# Substitutions in a minibinder against a Sphingosinicellaceae peptidoglycan endopeptidase

The target was a peptidoglycan endopeptidase from Sphingosinicellaceae: MPRHSRHIDIARAARACVGTRCRVQGRVPGLALDCIGVAIAAAKGAGLSLSVPHDYCLSADNRDRLAAGLAGAGCLPRDGKPLAGDLALIAVAPAQHHLAVCCGDTFVHAHFGLGRVVEAPLPPEWTPAAWRFPET

The starting minibinder had this sequence: MEHEVKATEDDDYVIARYLSDGRVFFLRKTGEPTIFEQHVNPFKSTPTAIYEVFRKNGKFKIRRIQ

In silico complex, binder last:
């Protein structure tokens, strides 16, 4: 599979999730998703399968759990800003992290305040760390 | 720069889907009929961006104004 088509497939699959209602541990696109569910759906759209613990839940400080989950699924951290087709592990508050799929200058993520998966530019105060989906 | 969108209403929001690439923005209504706020950070009351959504020649257009 060509490298440039993979990031297109990831972004397309993530965008297909926009509008889905947000639910803790939601993993069904079109019905309910959480931030992990968006990442799984994006991977599936590119022919990848992410192995993520089913018992993951949001907590006051979930950075280490998200990073461990990404590494356990075969994702690798990458230097620099997220590029289209990357995952972004985002510090949204000192003790709060979110996971998003980068589509270029926009990101797809579960927005629990709105209760929906959304696509939006990254707020300038959010600090993303780039992670690549597995090669295979 | 302005882009063509399909715009639909959902309660306090206008949902704008870009025809060019399929992006979907949820834009909060304001007191101004064509001015919409994009609120992404739930820990801030200020919007991340402000958009104008308006009708031009029977089509909906969007542009970022802040």
């Amino acid at each position: 599979m060509p490298r440039h088509s993979r990031h297109i497939d990831i972004a397309r699959a993530a965008r297909a999730c926009v509008g889905t209602r947000c639910r803790v541990q939601g993993r069904v696109p079109g019905l309910a998703l959480d931030c992990i569910g968006v990442a799984i759906a994006a991977a599936k759209g590119a022919g990848l399968s992410l192995s993520v613990p089913h018992d993951y839940c949001l907590s006051a400080d979930n950075r280490d759990r998200l990073a461990a989950g990404l590494a356990g699924a075969g994702c690798l951290p990458r230097d620099g800003k997220p590029l289209a087709g990357d995952l972004a592990l985002i510090a949204v508050a000192p003790a709060q992290h979110h996971l998003a799929v980068c589509c270029g200058d926009t990101f797809v993520h579960a927005h629990f305040g709105l209760g929906r998966v959304v696509e939006a530019p990254l707020p300038p105060e959010w600090t993303p760390a780039a992670w690549r989906f597995p090669e295979t | 720069m302005e882009h063509e969108v399909k715009a639909t209403e959902d309660d306090d929001y206008v949902i704008a889907r870009y025809l060019s690439d399929g992006r979907v923005f949820f834009l909060r209504k304001t007191g101004e009929p064509t001015i919409f706020e994009q609120h992404v950070n739930p820990f801030k009351s200020t919007p991340t961006a402000i958009y104008e959504v308006f009708r031009k020649n029977g089509k909906f257009k969007i542009r970022r104004i802040q």

All structures and binding outcomes described here were predicted by computation, not measured.

## F26L

Phe26, on the binder's third strand, lay against target Val18, Gly19, Arg116 and Val118. Replacing it with leucine was predicted to be helpful, and this variant became the running best. Leu26 kept only the Arg116 and Val118 contacts, suggesting that fit mattered more here than the area covered.

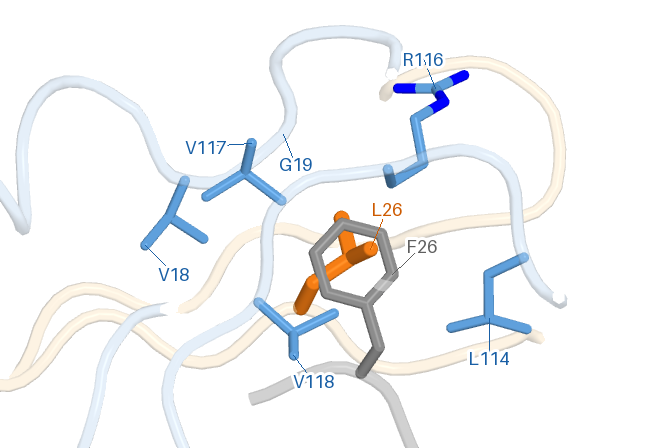
F26L near target Val18, Gly19, Arg116 and Val118, with the old side chain gray, the new one orange and target residues blue. Dashes in these pictures mark polar contacts in a single prediction; a bond that most other predictions lack is treated as absent in the text.

## L26A

Alanine replaced the new leucine, which rested on target Arg116 and Val118. The variant scored far below the running best. Ala26 only grazed the target, and binder Val40 lost its backbone hydrogen bond to target His111. Despite new contacts elsewhere, a methyl group was probably too small for this site.

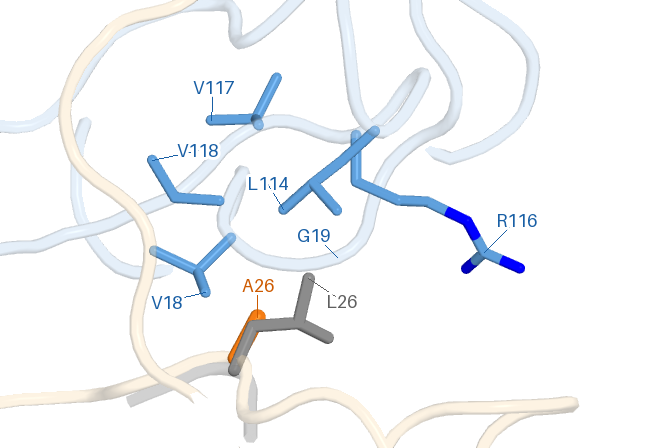
L26A beside target Val18, Gly19, Val117 and Val118.

## V24E and N41E

Two binder residues became glutamate. Val24, on the third strand, touched target Arg15 and Val18 and hydrogen-bonded through its backbone to Glu119, while loop residue Asn41 met target Trp126. The pair was expected to reduce affinity sharply, and the binder could not be placed reliably. Charge beside nonpolar groups may have been costly at either site.

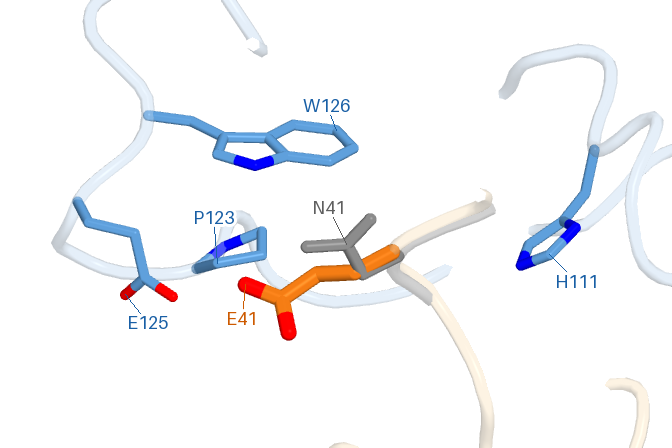
N41E near target His111, Pro123, Glu125 and Trp126.

## V24Q and L26Y

Glutamine replaced binder Val24, next to target Arg15 and Val18, and tyrosine replaced Leu26, next to target Arg116 and Val118. Together they were computed to be highly unfavorable. No dependable binding geometry emerged, perhaps because larger, more polar groups disrupted this hydrophobic face of the strand.

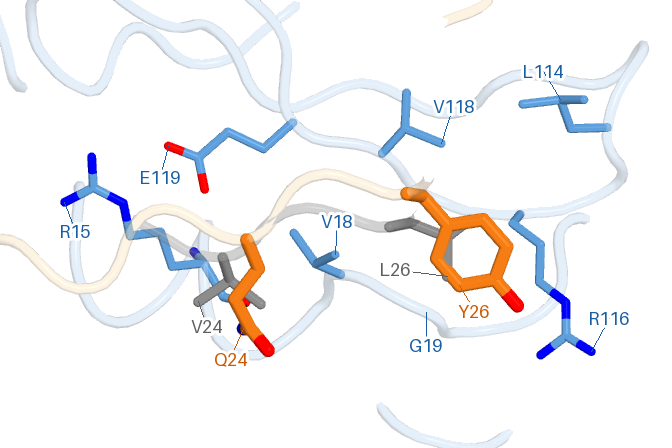
V24Q and L26Y with target Arg15, Val18, Arg116 and Val118.

## Y13Q

Tyr13, on the binder's second strand, leaned on target Leu114 and Arg116. The glutamine variant was expected to be a much weaker binder. Gln13 held no lasting contact, and the binder sat differently on the target. The broad aromatic ring had probably helped set its orientation.

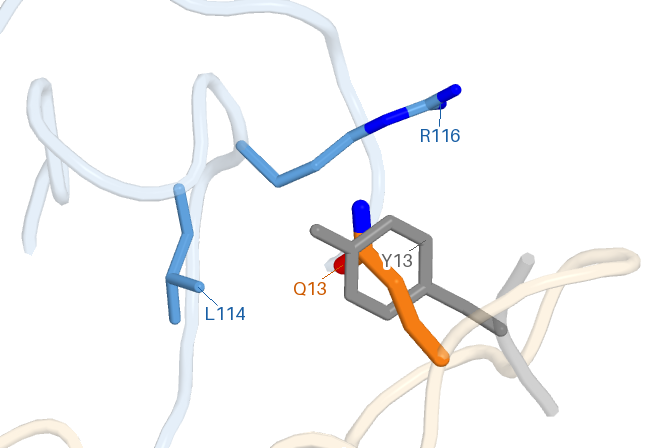
Y13Q beside target Leu114 and Arg116.

## Q38V and V40Y

Valine replaced Gln38, on the binder's fourth strand, which brushed target Glu119, Ala120 and Pro121. Tyrosine replaced loop residue Val40, which touched target Ala120 and Pro123 and bonded to His111. The combination scored far below the running best. Val38 made no stable contact, Tyr40 lay against target Ala120 and Pro121, and binder Phe25 lost its contact with target Glu119. Tyrosine may have crowded the loop, although either substitution could have been responsible.

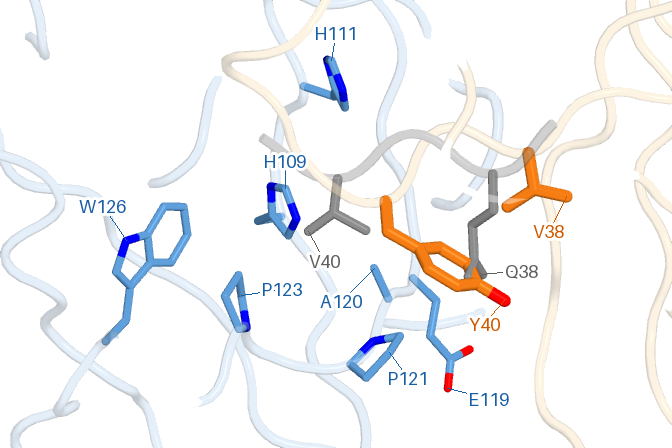
Q38V and V40Y near target His111, Ala120, Pro121 and Pro123.

## Q38S

Binder Gln38, with its light contacts to target Glu119, Ala120 and Pro121, was next shortened to serine. This was predicted to be very harmful. Ser38 had no steady partner, and the adjoining binder loop rearranged: Val40 lost its bond to target His111, while His39 and Pro42 gained contacts along target His111 to Gly113. These changes did not readily explain so large a penalty.

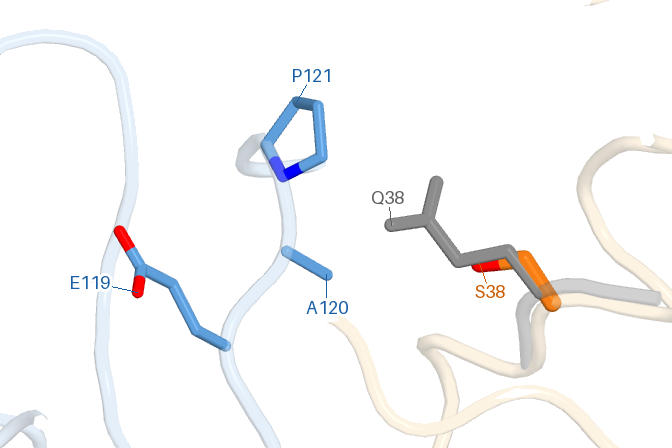
Q38S beside target Glu119, Ala120 and Pro121.

## V40D

Aspartate took the place of binder Val40, beside target His111, Ala120 and Pro123. The substitution was expected to reduce affinity. Asp40 retained only the Ala120 contact, although binder Phe43 reached target Trp126. A carboxylate is costly to strip of water, and these largely nonpolar surroundings probably offered little compensation.

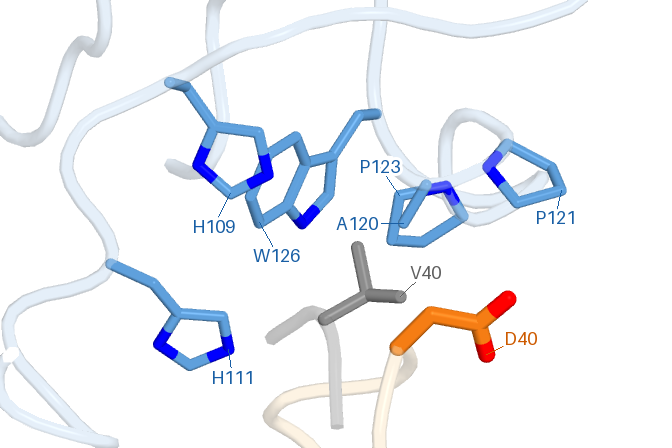
V40D with target His111, Ala120, Pro123 and Trp126.

## D10H and R23E

Histidine replaced Asp10, on the binder's first strand, which formed a salt bridge with target Arg116. Glutamate replaced third-strand Arg23, which lay against target Glu119. The pair was computed to be strongly unfavorable, and the binder's placement became uncertain. Removing a salt bridge and bringing two acids together could both have contributed.

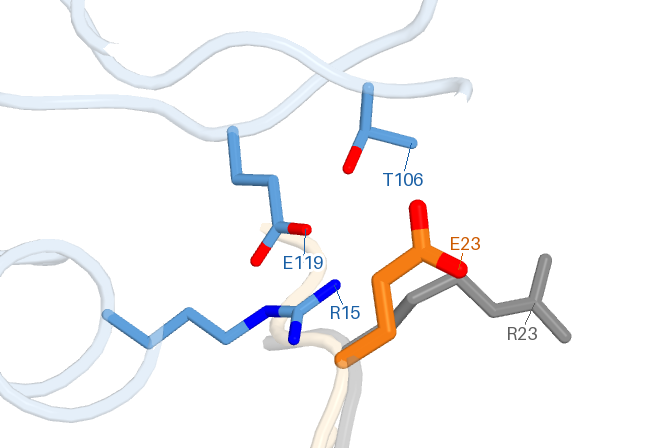
R23E, laid onto the earlier design's pose, near target Arg15, Thr106 and Glu119.

## V40S

Binder Val40, which touched target Ala120 and Pro123 and bonded through its backbone to His111, was changed to serine. The variant scored above the running best and replaced it, carrying F26L along. Ser40 only skimmed the surface and lacked that bond, but binder Gln38, Asn41 and Phe43 gained contacts with target Ala120, Pro123 and Trp126, respectively. A small, uncharged residue may have let its neighbors settle closer.

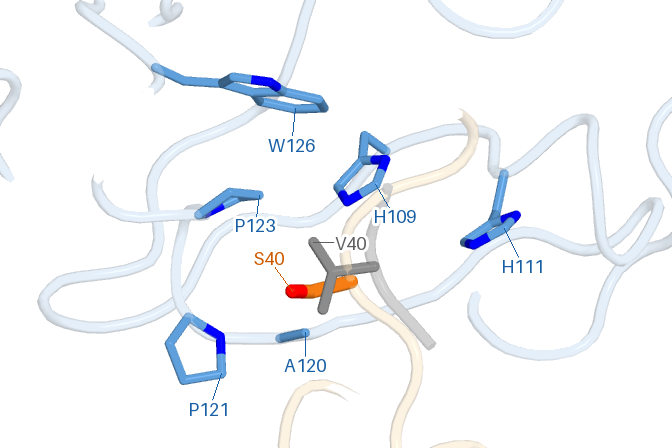
V40S among target His111, Ala120, Pro123 and Trp126.

## L26I

Binder Leu26, resting on target Arg116 and Val118, was exchanged for its isomer isoleucine. A much weaker binder was expected. Ile26 kept both contacts and added target Val18, and binder Tyr13 gained a hydrogen bond to the backbone of target Leu114, so the contacts did not explain the result. Branching nearer the backbone may have fitted poorly.

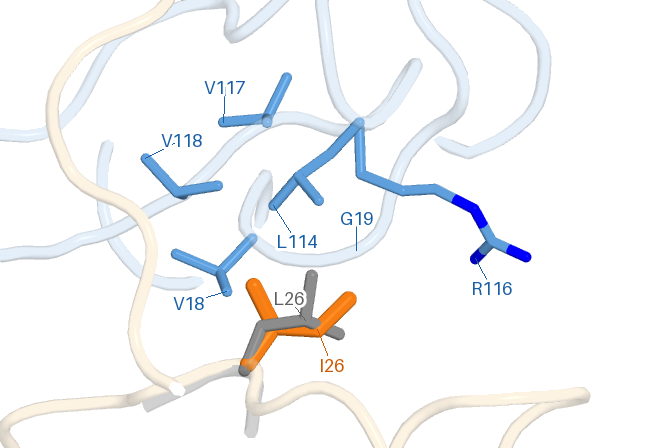
L26I beside target Val18, Arg116 and Val118.

## D10E

This substitution lengthened binder Asp10, the salt-bridge partner of target Arg116, by one methylene group. It was predicted to be very harmful. Glu10 preserved the bridge, but binder Tyr13 lost contact with target Leu114. Accommodating the longer acid possibly disturbed the packing nearby.

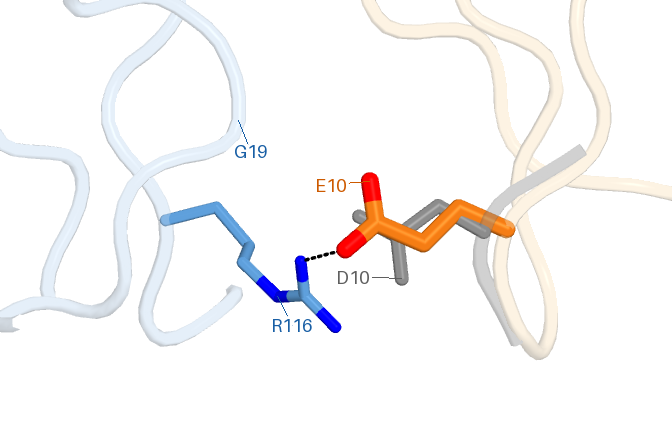
D10E with target Gly19 and Arg116.

## N41H

In the running best, binder Asn41 touched target Pro123 and Trp126 and hydrogen-bonded to Glu125. Histidine here was computed to be unfavorable. His41 kept only Trp126 of these partners and added a backbone hydrogen bond to target His111. Binder Pro42 traded target His111 for His109 and Gly113, and binder Phe43 left target Trp126. This mixed exchange offered no clear cause, though the ring may have suited the loop less well.

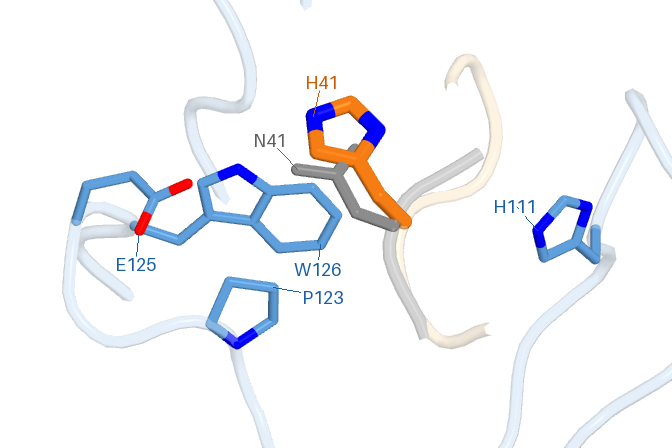
N41H near target His111, Pro123, Glu125 and Trp126.

## R23Y and L26V

On the binder's third strand, tyrosine replaced Arg23, beside target Glu119, and valine replaced Leu26, beside target Arg116 and Val118. The variant scored far below the running best and yielded no trustworthy arrangement of the complex. Lost charge attraction and a shorter hydrophobic reach were both plausible causes.

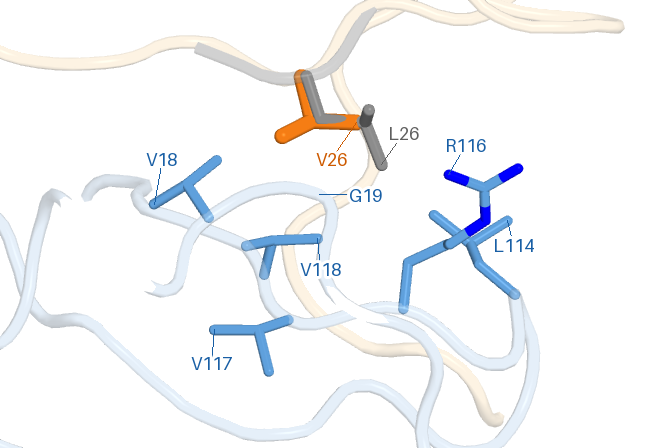
L26V, laid onto the earlier design's pose, near target Val18, Arg116 and Val118.

## L26R

Arginine was substituted for binder Leu26 at its contact with target Arg116 and Val118. This was expected to reduce affinity greatly. The binding mode was left unresolved, probably because a positive charge suited neither the target's arginine nor its valine.

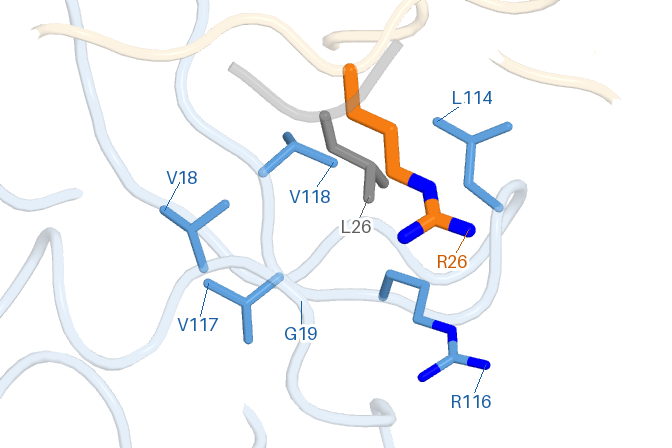
L26R with target Val18, Arg116 and Val118.

## F25Q

Phe25, on the binder's third strand, pressed against target Thr106 and Glu119. Changing it to glutamine was computed to be highly unfavorable, and no reliable placement was found. Even polar residues offer carbon surfaces for packing, which a flexible amide probably covered less well than a ring.

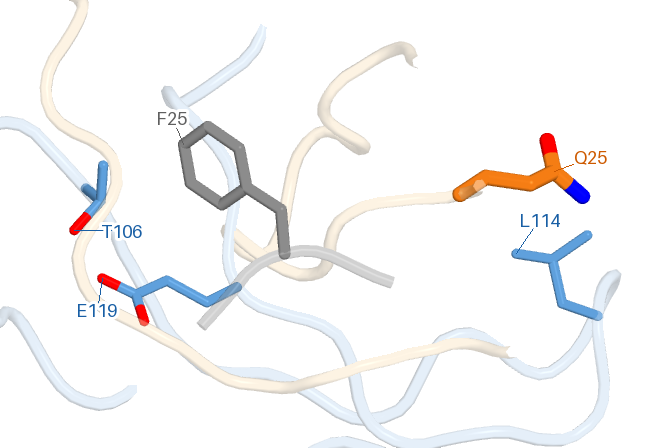
F25Q, laid onto the earlier design's pose, near target Thr106, Leu114 and Glu119.

## R23E and F43L

Glutamate replaced binder Arg23, next to target Glu119, and leucine replaced loop residue Phe43, which touched target Val92, Gln96 and Trp126. The variant was expected to be a far weaker binder, and its position on the target was uncertain. Both variants containing R23E fared poorly, consistent with charge repulsion, but neither isolated that substitution.

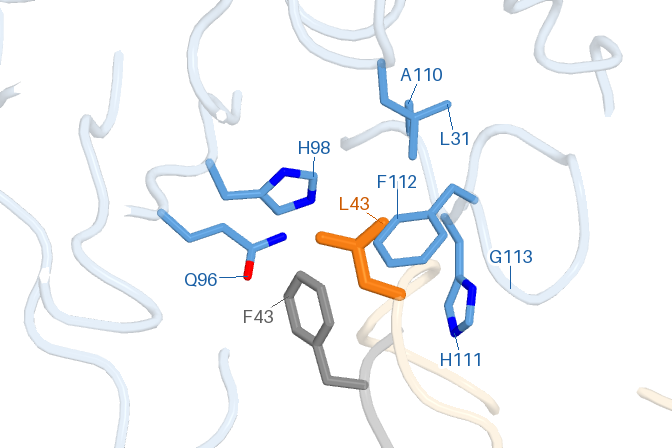
F43L, laid onto the earlier design's pose, near target Gln96, His98 and Phe112.

## R28K and S45L

Lysine replaced Arg28, on the binder's third strand, which grazed target Leu114, and leucine replaced loop residue Ser45, which had no persistent target contact. The pair was expected to enhance affinity, and both substitutions were kept. Lys28 remained peripheral, whereas Leu45 lay against target Gly113. Binder Ser40 gained a hydrogen bond to the backbone of target Pro121, binder His39 and Pro42 met target His111 and His109, respectively, and binder Asn41 lost its bond to target Glu125. Leucine may have helped seat the loop, but neither substitution was tested alone.

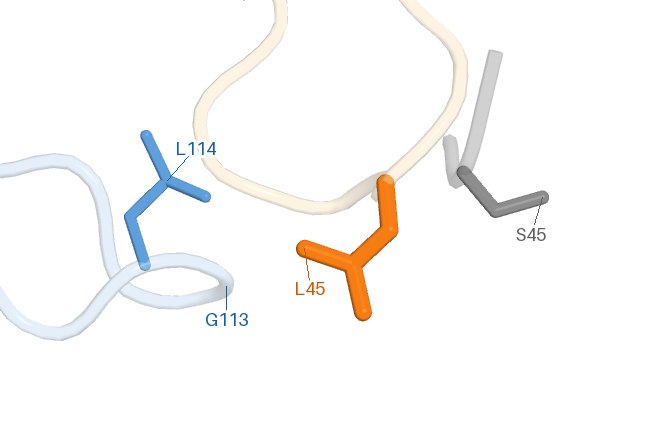
S45L beside target Gly113 and Leu114.

## What the target asked of a binder

The best design overall combined F26L, R28K, V40S and S45L and scored far above the start: MEHEVKATEDDDYVIARYLSDGRVFLLKKTGEPTIFEQHSNPFKLTPTAIYEVFRKNGKFKIRRIQ

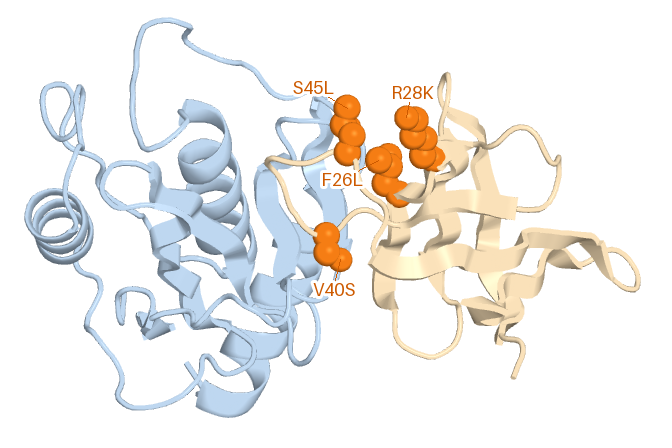
The final complex, with the target pale blue, the binder pale orange and side chains that differ from the start as orange spheres.

Along the binder's strands, the predictions favored leucine at position 26 against target Arg116 and Val118, aspartate at 10 paired with target Arg116, and aromatic rings at 13 and 25, against target Leu114 and Thr106, respectively. Binder Arg23, Val24 and, in the loop, Phe43 also contributed to the confidently modelled final interface, although they were only ever changed in paired substitutions.

In and around that loop, the predictions favored glutamine at 38, a small neutral serine at 40 and asparagine at 41, facing target Ala120, Pro123 and Trp126, respectively. Leucine at 45 was favored jointly with lysine at 28. Binder Pro42, never varied, lay among the target's histidines and Trp126.

The predictions argued against a negative charge at binder position 40, a tiny or positively charged residue at 26, and glutamine in place of either strand aromatic. Even the conservative L26I and D10E were computed to be very unfavorable, suggesting that this surface selected for side-chain length and branching as well as chemical class.